Target, signal peptidase I from an unclassified Candidatus Omnitrophota bacterium: MLFFLFVISPSQLIGSYVKSNVIEAYKIPSGTMMPTLMIGDRIFVNKTIYKQSEPKRGDVAVFIAPDKFDKNYIKRVVGLPGETIEIKDGKALINGVVITEPAVFRKNHYYNAGEYAKAGQPVKIPEDSYFVLGDNSGASKDSRYLGFIPRKSFIGKATKIFYPFNRSSPIN

Starting design, a 73-residue minibinder: DEEKEMLIAFTLEMAELVAKLNGLEVTEEDIAKVREAAEKGPDAVFKVFDEYVLRVNPELGKRILAQRKLNDE

Modelled complex:
């Protein structure tokens, strides 16, 4: 229990959850964000951050897909409005430069697949949209297939795994 | 086991905070429900907690229950 109080205090978790109707809890149903998010992880999503600021590269975000209004997606923000993205040699390139920060981009291997990530074909991201990828590229249906995610579709930022306790941590 | 007892303690601490904010205290019956649910697994425990929140603070409880599901793709 002392470790839990140091990293994630039950009082801190419930205080945020009760005092703010702007945090939601989700159970992770699939491996699309492995190893960052494992099946059965329970996470907190901050729903106010994107009302006051823009999604940032590296954010793990929850958003509505254009054609599935009753389900939300969770993916990592990789490409920002107005940028050109390409997947080459397993890495994401933004405006021709391999992105290496945050560290997850150095660890992830991305596959060329779908209409929007064909080998040798960089794509330009619209000014009002984002390019998102799952951390587990082989198991993820993301912008490579779905296309660009409009700014208005973003719901919130996944910020913490709160259960299971041995996985309780900030999401990076 | 140790994880089960940690989950019970965590859940009861959450319930105590919710109760305090609503001028209530967690009852022995509620504690027993959490302990019984823990024998069935973590999903049962979280279900009991959600039902508790719905009873004590219906607006928060309805929001918890109305959460949209994540896509599994």
């Amino acid at each position: 229990m002392l470790f839990f109080l140091f990293v994630i205090s039950p009082s801190q978790l419930i205080g945020s959850y009760v005092k703010s109707n702007v945090i939601e809890a989700y159970k992770i149903p699939s491996g699309t964000m492995m190893p960052t998010l494992m099946i059965g992880d329970r996470i907190f999503v901050n729903k106010t951050i994107y009302k006051q600021s823009e999604p940032k590269r590296g954010d793990v975000a929850v958003f509505i897909a254009p054609d599935k209004f009753d389900k939300n997606y969770i993916k990592r923000v990789v490409g920002l409005p107005g940028e050109t993205i390409e997947i080459k040699d397993g890495k994401a390139l933004i405006n021709g430069v391999v992105i290496t920060e945050p560290a997850v981009f150095r660890k992830n291997h991305y596959y060329n697949a779908g209409e929007y990530a064909k080998a040798g074909q960089p794509v330009k991201i619209p000014e009002d949209s984002y390019f998102v990828l799952g951390d587990n590229s082989g198991a993820s249906k993301d912008s490579r297939y779905l296309g660009f995610i409009p700014r208005k579709s973003f719901i919130g930022k996944a910020t913490k795994i709160f259960y299971p306790f041995n996985r309780s941590s900030p999401i990076n | 086991d140790e994880e089960k007892e940690m989950l019970i303690a965590f859940t009861l601490e959450m319930a105590e905070l919710v109760a305090k904010l609503n001028g209530l205290e967690v009852t022995e019956e509620d504690i027993a429900k959490v302990r019984e649910a823990a024998e069935k697994g973590p999903d049962a425990v979280f279900k009991v907690f959600d039902e508790y929140v719905l009873r004590v603070n219906p607006e928060l409880g309805k929001r918890i229950l109305a959460q949209r599901k994540l896509n599994d793709e």

The site on the target included a hydrophobic helical stretch (Pro10, Leu13, Ile14, Val18), an aromatic patch (Phe162, Tyr163, Phe165), and strands and loops bearing basic residues such as Lys27, Arg42 and Lys75. All structures and outcomes here were predicted computationally, and none was checked by experiment.

## Design 1: L60V+Q67E+E73Q

The starting binder could not be placed reliably on the target, so its Leu60 in helix 4 and loop residues Gln67 and Glu73 had no assignable contacts. With L60V+Q67E+E73Q, predicted affinity stayed about where it was. The placement remained uncertain, and the starting design remained the parent.

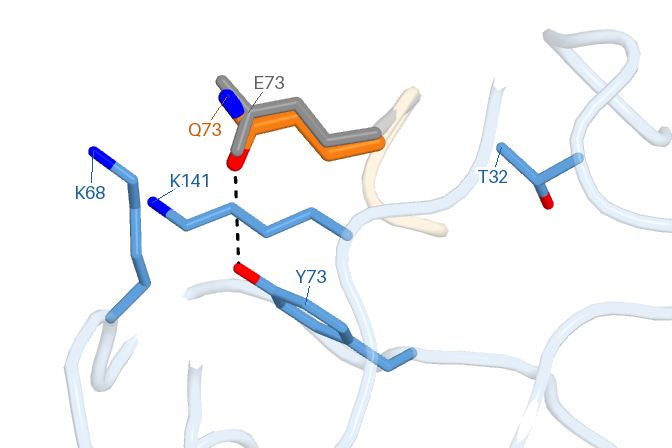
E73Q near target Thr32, Lys68, Tyr73 and Lys141, with the old side chain gray, the new one orange and target residues blue. Only one of the repeated predictions is pictured each time, with dashes for its possible hydrogen bonds; the text goes by what most predictions agree on, which may be fewer bonds.

## Design 2: M14L+A66L+N71Y

Binder Met14 in helix 1, and Ala66 and Asn71 in the C-terminal tail, likewise had no defined partners. Once M14L+A66L+N71Y was introduced, the target was predicted to be held more tightly, and this became the parent.

A definite binding mode emerged. Leu14 lay against target Ile14 and Val18, and Leu66 against Tyr17 and Phe162. Tyr71 rested on target Lys71 and hydrogen-bonded through its backbone to Asn72. Added nonpolar surface probably helped, although no single mutation could be credited.

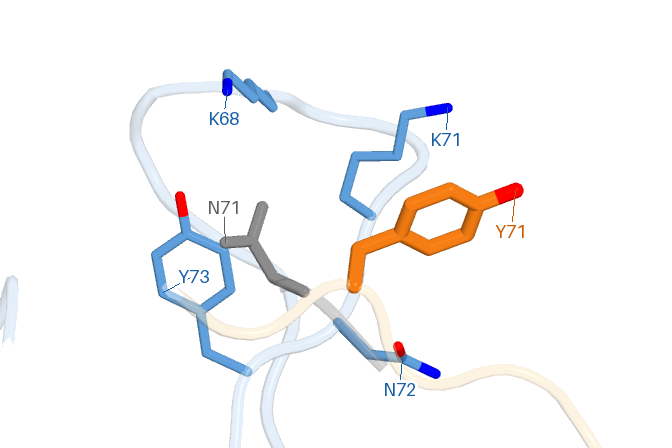
N71Y with target Lys68, Lys71, Asn72 and Tyr73.

## Design 3: L17I

Binder Leu17, in helix 1, touched target Val18. Introduced into the binder, L17I gave a computed affinity that was essentially conserved, and the parent stood. Ile17 touched target Ile14 instead, while binder Arg63 lost its hydrogen bond to the Val18 backbone. One hydrophobic contact apparently substituted for another.

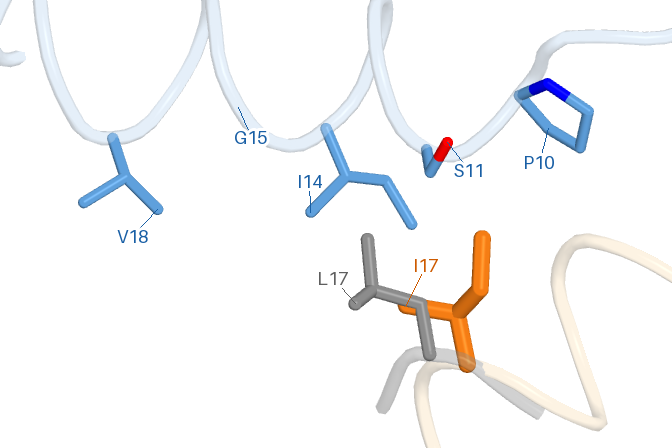
L17I with target Pro10, Ser11, Ile14 and Val18.

## Design 4: E3H+D43Q

Binder Glu3 in helix 1 grazed target Phe165, and Asp43 in helix 3 formed salt bridges with target Lys27 and Arg42. E3H+D43Q was expected to weaken the complex greatly and was dropped. No reliable binding mode remained. Neutral glutamine cannot preserve those salt bridges, a plausible cause, though His3 may have contributed.

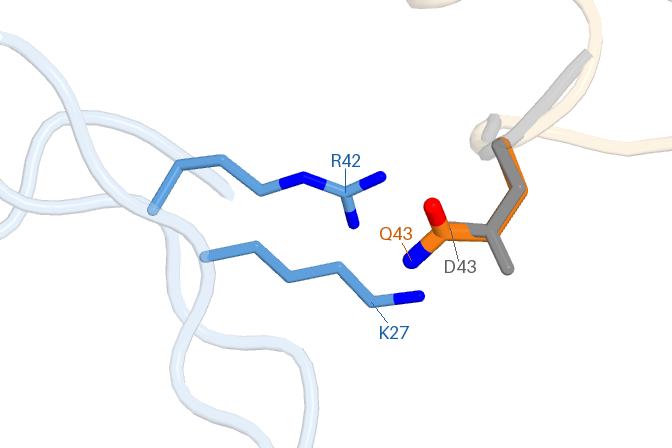
D43Q, superimposed on the parent's pose, with target Lys27 and Arg42.

## Design 5: M6L

Binder Met6, in helix 1, leaned on target Phe165. The consequence of M6L was weakened predicted binding, so methionine stayed. The variant's position became uncertain. Branched leucine may fit against the ring less readily than the longer, more flexible methionine.

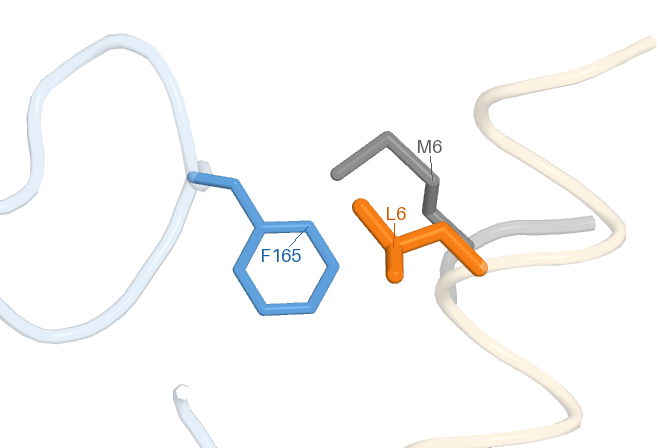
M6L beside target Phe165.

## Design 6: F46D+R63W

Binder Phe46 in helix 3 lay against target Arg42 and Tyr163. Arg63 in helix 4 hydrogen-bonded to the target backbone at Val18 and Ser20 and touched Asn21. With F46D+R63W, modelled affinity fell sharply, and the parent was kept. The binder no longer docked convincingly, perhaps from losing aromatic packing, arginine's hydrogen bonds, or both.

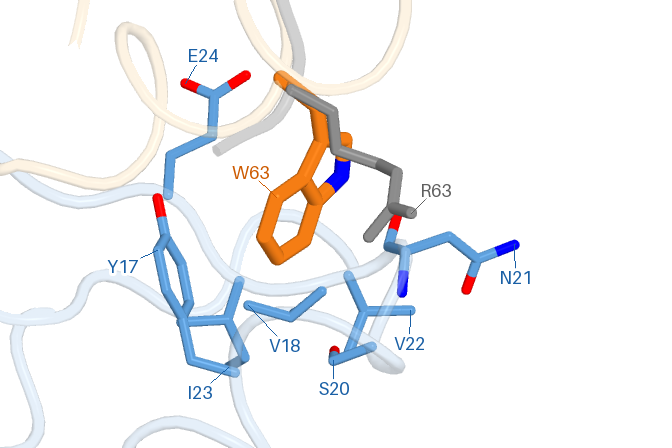
R63W, superimposed on the parent's pose, with target Tyr17, Val18, Ser20 and Asn21.

## Design 7: F10W

Binder Phe10, in helix 1, sat among target Pro10, Ile14, Phe162 and Phe165. With F10W in place, the target was predicted to be held more tightly, and the mutation was carried forward.

Trp10 kept Pro10 and both aromatic partners, exchanged Ile14 for Leu13, and hydrogen-bonded to the backbone of target Ile8. Binder Glu13 and Leu14 also gained packing, though Leu17 lost its contact with target Val18, and Glu13 and Arg63 lost hydrogen bonds. The indole likely helped by combining a larger ring surface with a donor that phenylalanine lacks.

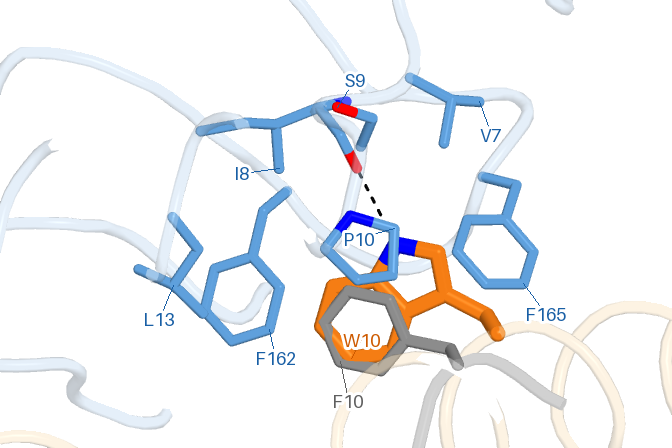
F10W with target Ile8, Pro10, Leu13, Phe162 and Phe165.

## Design 8: E13Y

Binder Glu13, a turn further along helix 1, touched target Pro10. Introducing E13Y severely compromised the computed affinity, and it was discarded. No dependable placement was found. The bulky ring may have crowded this part of the interface, but the contacts did not establish that.

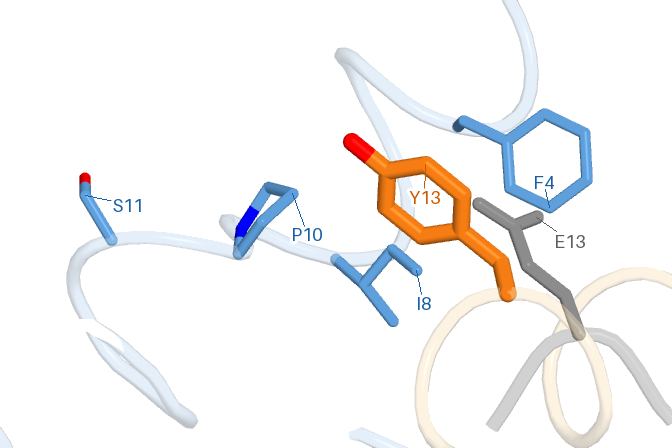
E13Y with target Phe4, Ile8, Pro10 and Ser11.

## Design 9: F46L+I64L

Binder Phe46 now contacted target Arg42, Phe162 and Tyr163, while Ile64, just past helix 4, touched target Tyr17. F46L+I64L was expected to weaken the complex greatly, leaving the parent in place. The binding mode was lost although both positions stayed hydrophobic. Leucine may be too small to replace the ring at 46, but that mutation was not tested alone.

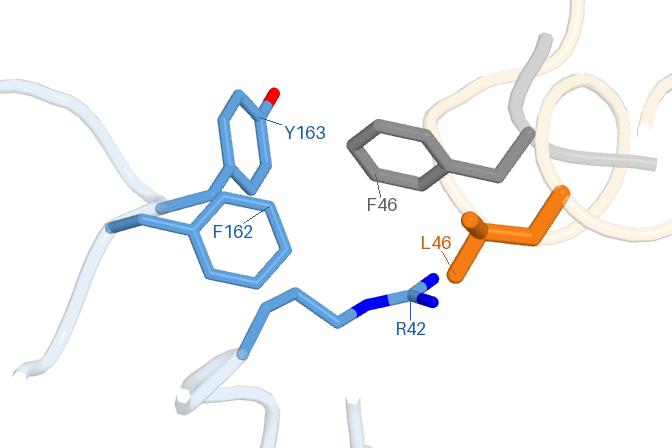
F46L with target Arg42, Phe162 and Tyr163.

## Design 10: M6I+L7M+L70Y

In binder helix 1, Met6 touched target Phe4 and Phe165, and Leu7 touched Tyr163 and Phe165. The tail's Leu70 nestled among target Tyr26, Pro29, Val62 and Asn72. The predicted consequence of M6I+L7M+L70Y was much weaker binding, and none was retained. With no trustworthy structure, disturbed packing on the aromatic patch could not be distinguished from crowding by Tyr70.

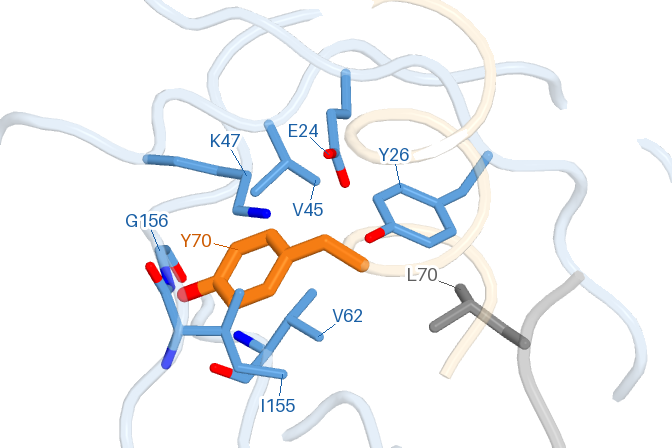
L70Y, superimposed on the parent's pose, with target Glu24, Tyr26, Val45 and Val62.

## Design 11: I64L+Q67N

Binder Ile64 lay against target Tyr17, and Gln67 hydrogen-bonded to target Arg42. With I64L+Q67N, predicted affinity rose, giving a new parent.

Leu64 reached target Leu13, and Asn67 kept the Arg42 bond. Binder Leu66 gained a backbone hydrogen bond to Arg42, and Leu70 and Tyr71 reached target Ile74 and Tyr73, respectively, while binder Arg68 lost its backbone pairing with Ala25. The pair seemed to reseat the tail. Leu64 being acceptable here also pointed to F46L as the likelier problem in design 9.

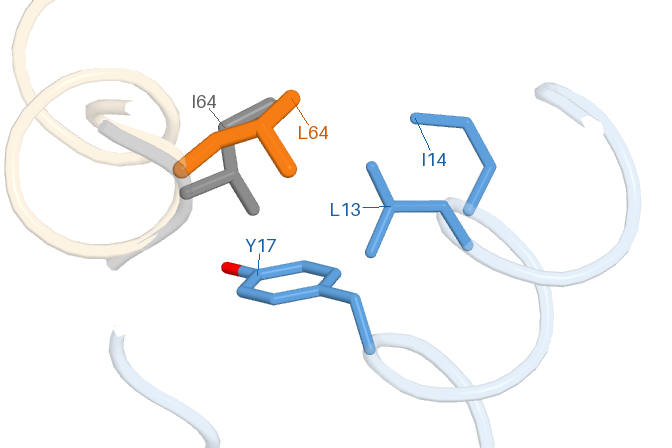
I64L with target Leu13, Ile14 and Tyr17.

## Design 12: F46E+R63Y+N67Q

Binder Phe46 still met target Arg42, Phe162 and Tyr163, while Arg63 rested on target Tyr17 and Asn67 bonded to Arg42. Under F46E+R63Y+N67Q, the target was predicted to be held far more weakly, so the parent stayed. Docking was again unreliable. Every replacement of Phe46 had accompanied a large loss, suggesting that its ring mattered, though other mutations were always present.

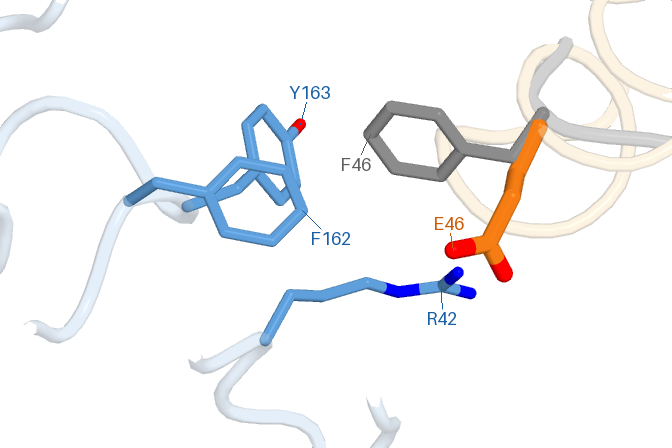
F46E, superimposed on the parent's pose, with target Arg42, Phe162 and Tyr163.

## Design 13: W10F+Y71E+E73D

Binder Trp10 hydrogen-bonded to target Ile8, Tyr71 contacted target Lys71 and Tyr73, and Glu73 formed salt bridges with target Lys68 and Lys141. Introduced together, W10F+Y71E+E73D roughly conserved the modelled affinity and did not displace the parent.

Phe10 lost the Ile8 bond. Glu71 gained a salt bridge to Lys71 and kept its backbone pairing with target Asn72, while Asp73 bridged only to Lys68. Since tryptophan had earlier outperformed phenylalanine, the tail mutations may have offset the reversion.

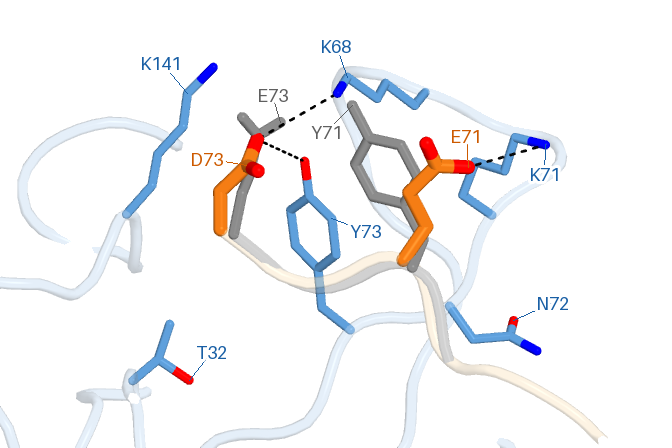
E73D and Y71E with target Lys68, Lys71, Asn72, Tyr73 and Lys141.

## Design 14: L17E+R68M

Binder Leu17 touched target Pro10 and Ile14. The tail's Arg68 lay along target Glu24 and Tyr26, with a salt bridge to Glu24 and backbone pairing to Lys27. L17E+R68M was expected to strengthen the complex and became the parent.

Glu17 kept both contacts and added target Ser11. Met68 preserved the packing without the salt bridge, and its backbone paired with target Ala25. Binder Leu21 and Leu60 gained contacts on the target helix and Arg63 regained its Val18 bond, though Leu66 lost its Arg42 bond and Leu70 its Val62 contact. Better overall seating may explain the gain, which could not be assigned to either mutation.

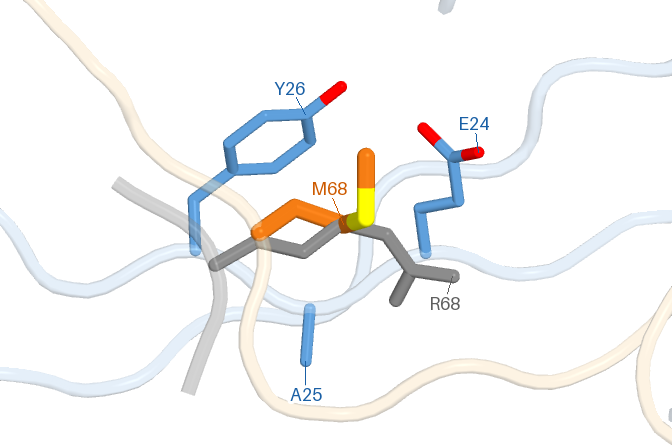
R68M with target Glu24, Ala25 and Tyr26.

## Design 15: E13A

Binder Glu13 still touched target Pro10. The result of E13A was essentially preserved predicted binding, and the parent was kept. Ala13 made the same contact, suggesting that tyrosine's bulk, more than the lost charge, had been the trouble in design 8.

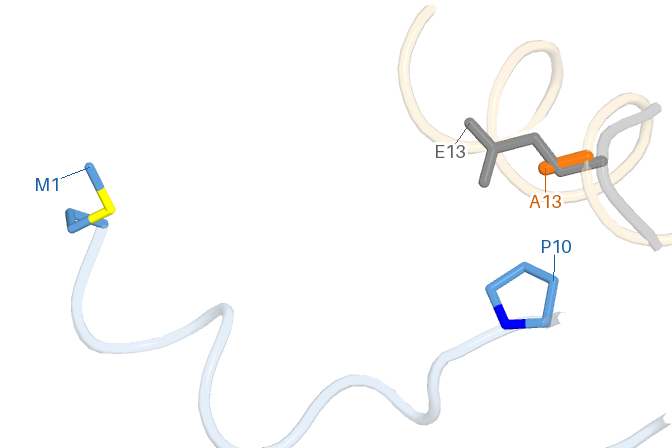
E13A with target Met1 and Pro10.

## The final design

Design 14 was the best overall, with a confidently modelled interface and far better predicted binding than the start. It carried F10W+M14L+L17E+I64L+A66L+Q67N+R68M+N71Y.

Final sequence: DEEKEMLIAWTLELAEEVAKLNGLEVTEEDIAKVREAAEKGPDAVFKVFDEYVLRVNPELGKRLLLNMKLYDE

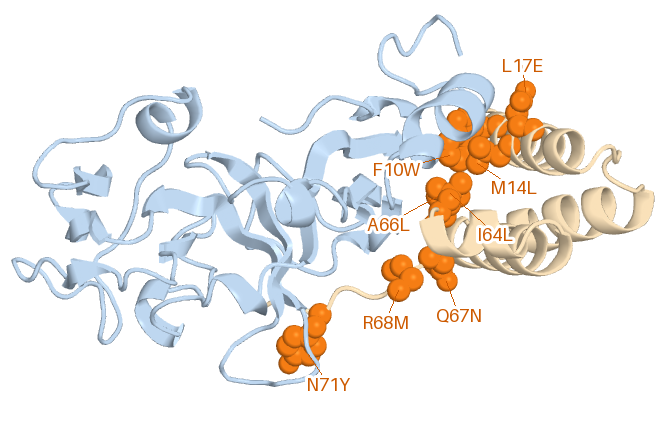
The final complex, with the target pale blue, the binder pale orange and side chains differing from the start as orange spheres.

## What this target wants

The predictions favored nonpolar coverage of the target's helix and aromatic patch: binder Met6, Leu7 and Phe46 against the rings, leucines at 14, 21, 60 and 64 against the helix, and tryptophan at 10 for both packing and a hydrogen bond to the target backbone.

They also favored a tail that paired with the target's backbone at Ile23, Ala25 and Asn72, with hydrophobic side chains at binder positions 66, 68 and 70. Acidic binder residues at 43, 72 and 73 complemented the target's basic side chains. Positions 17 and 71 appeared more permissive, each accepting glutamate alongside other mutations.

The clearest things to avoid were leucine at 6 and tyrosine at 13, where alanine sufficed. Replacing Asp43, Phe46 or Leu70, or putting an aromatic residue at 63, was also disfavored, although that evidence came only from combined mutations.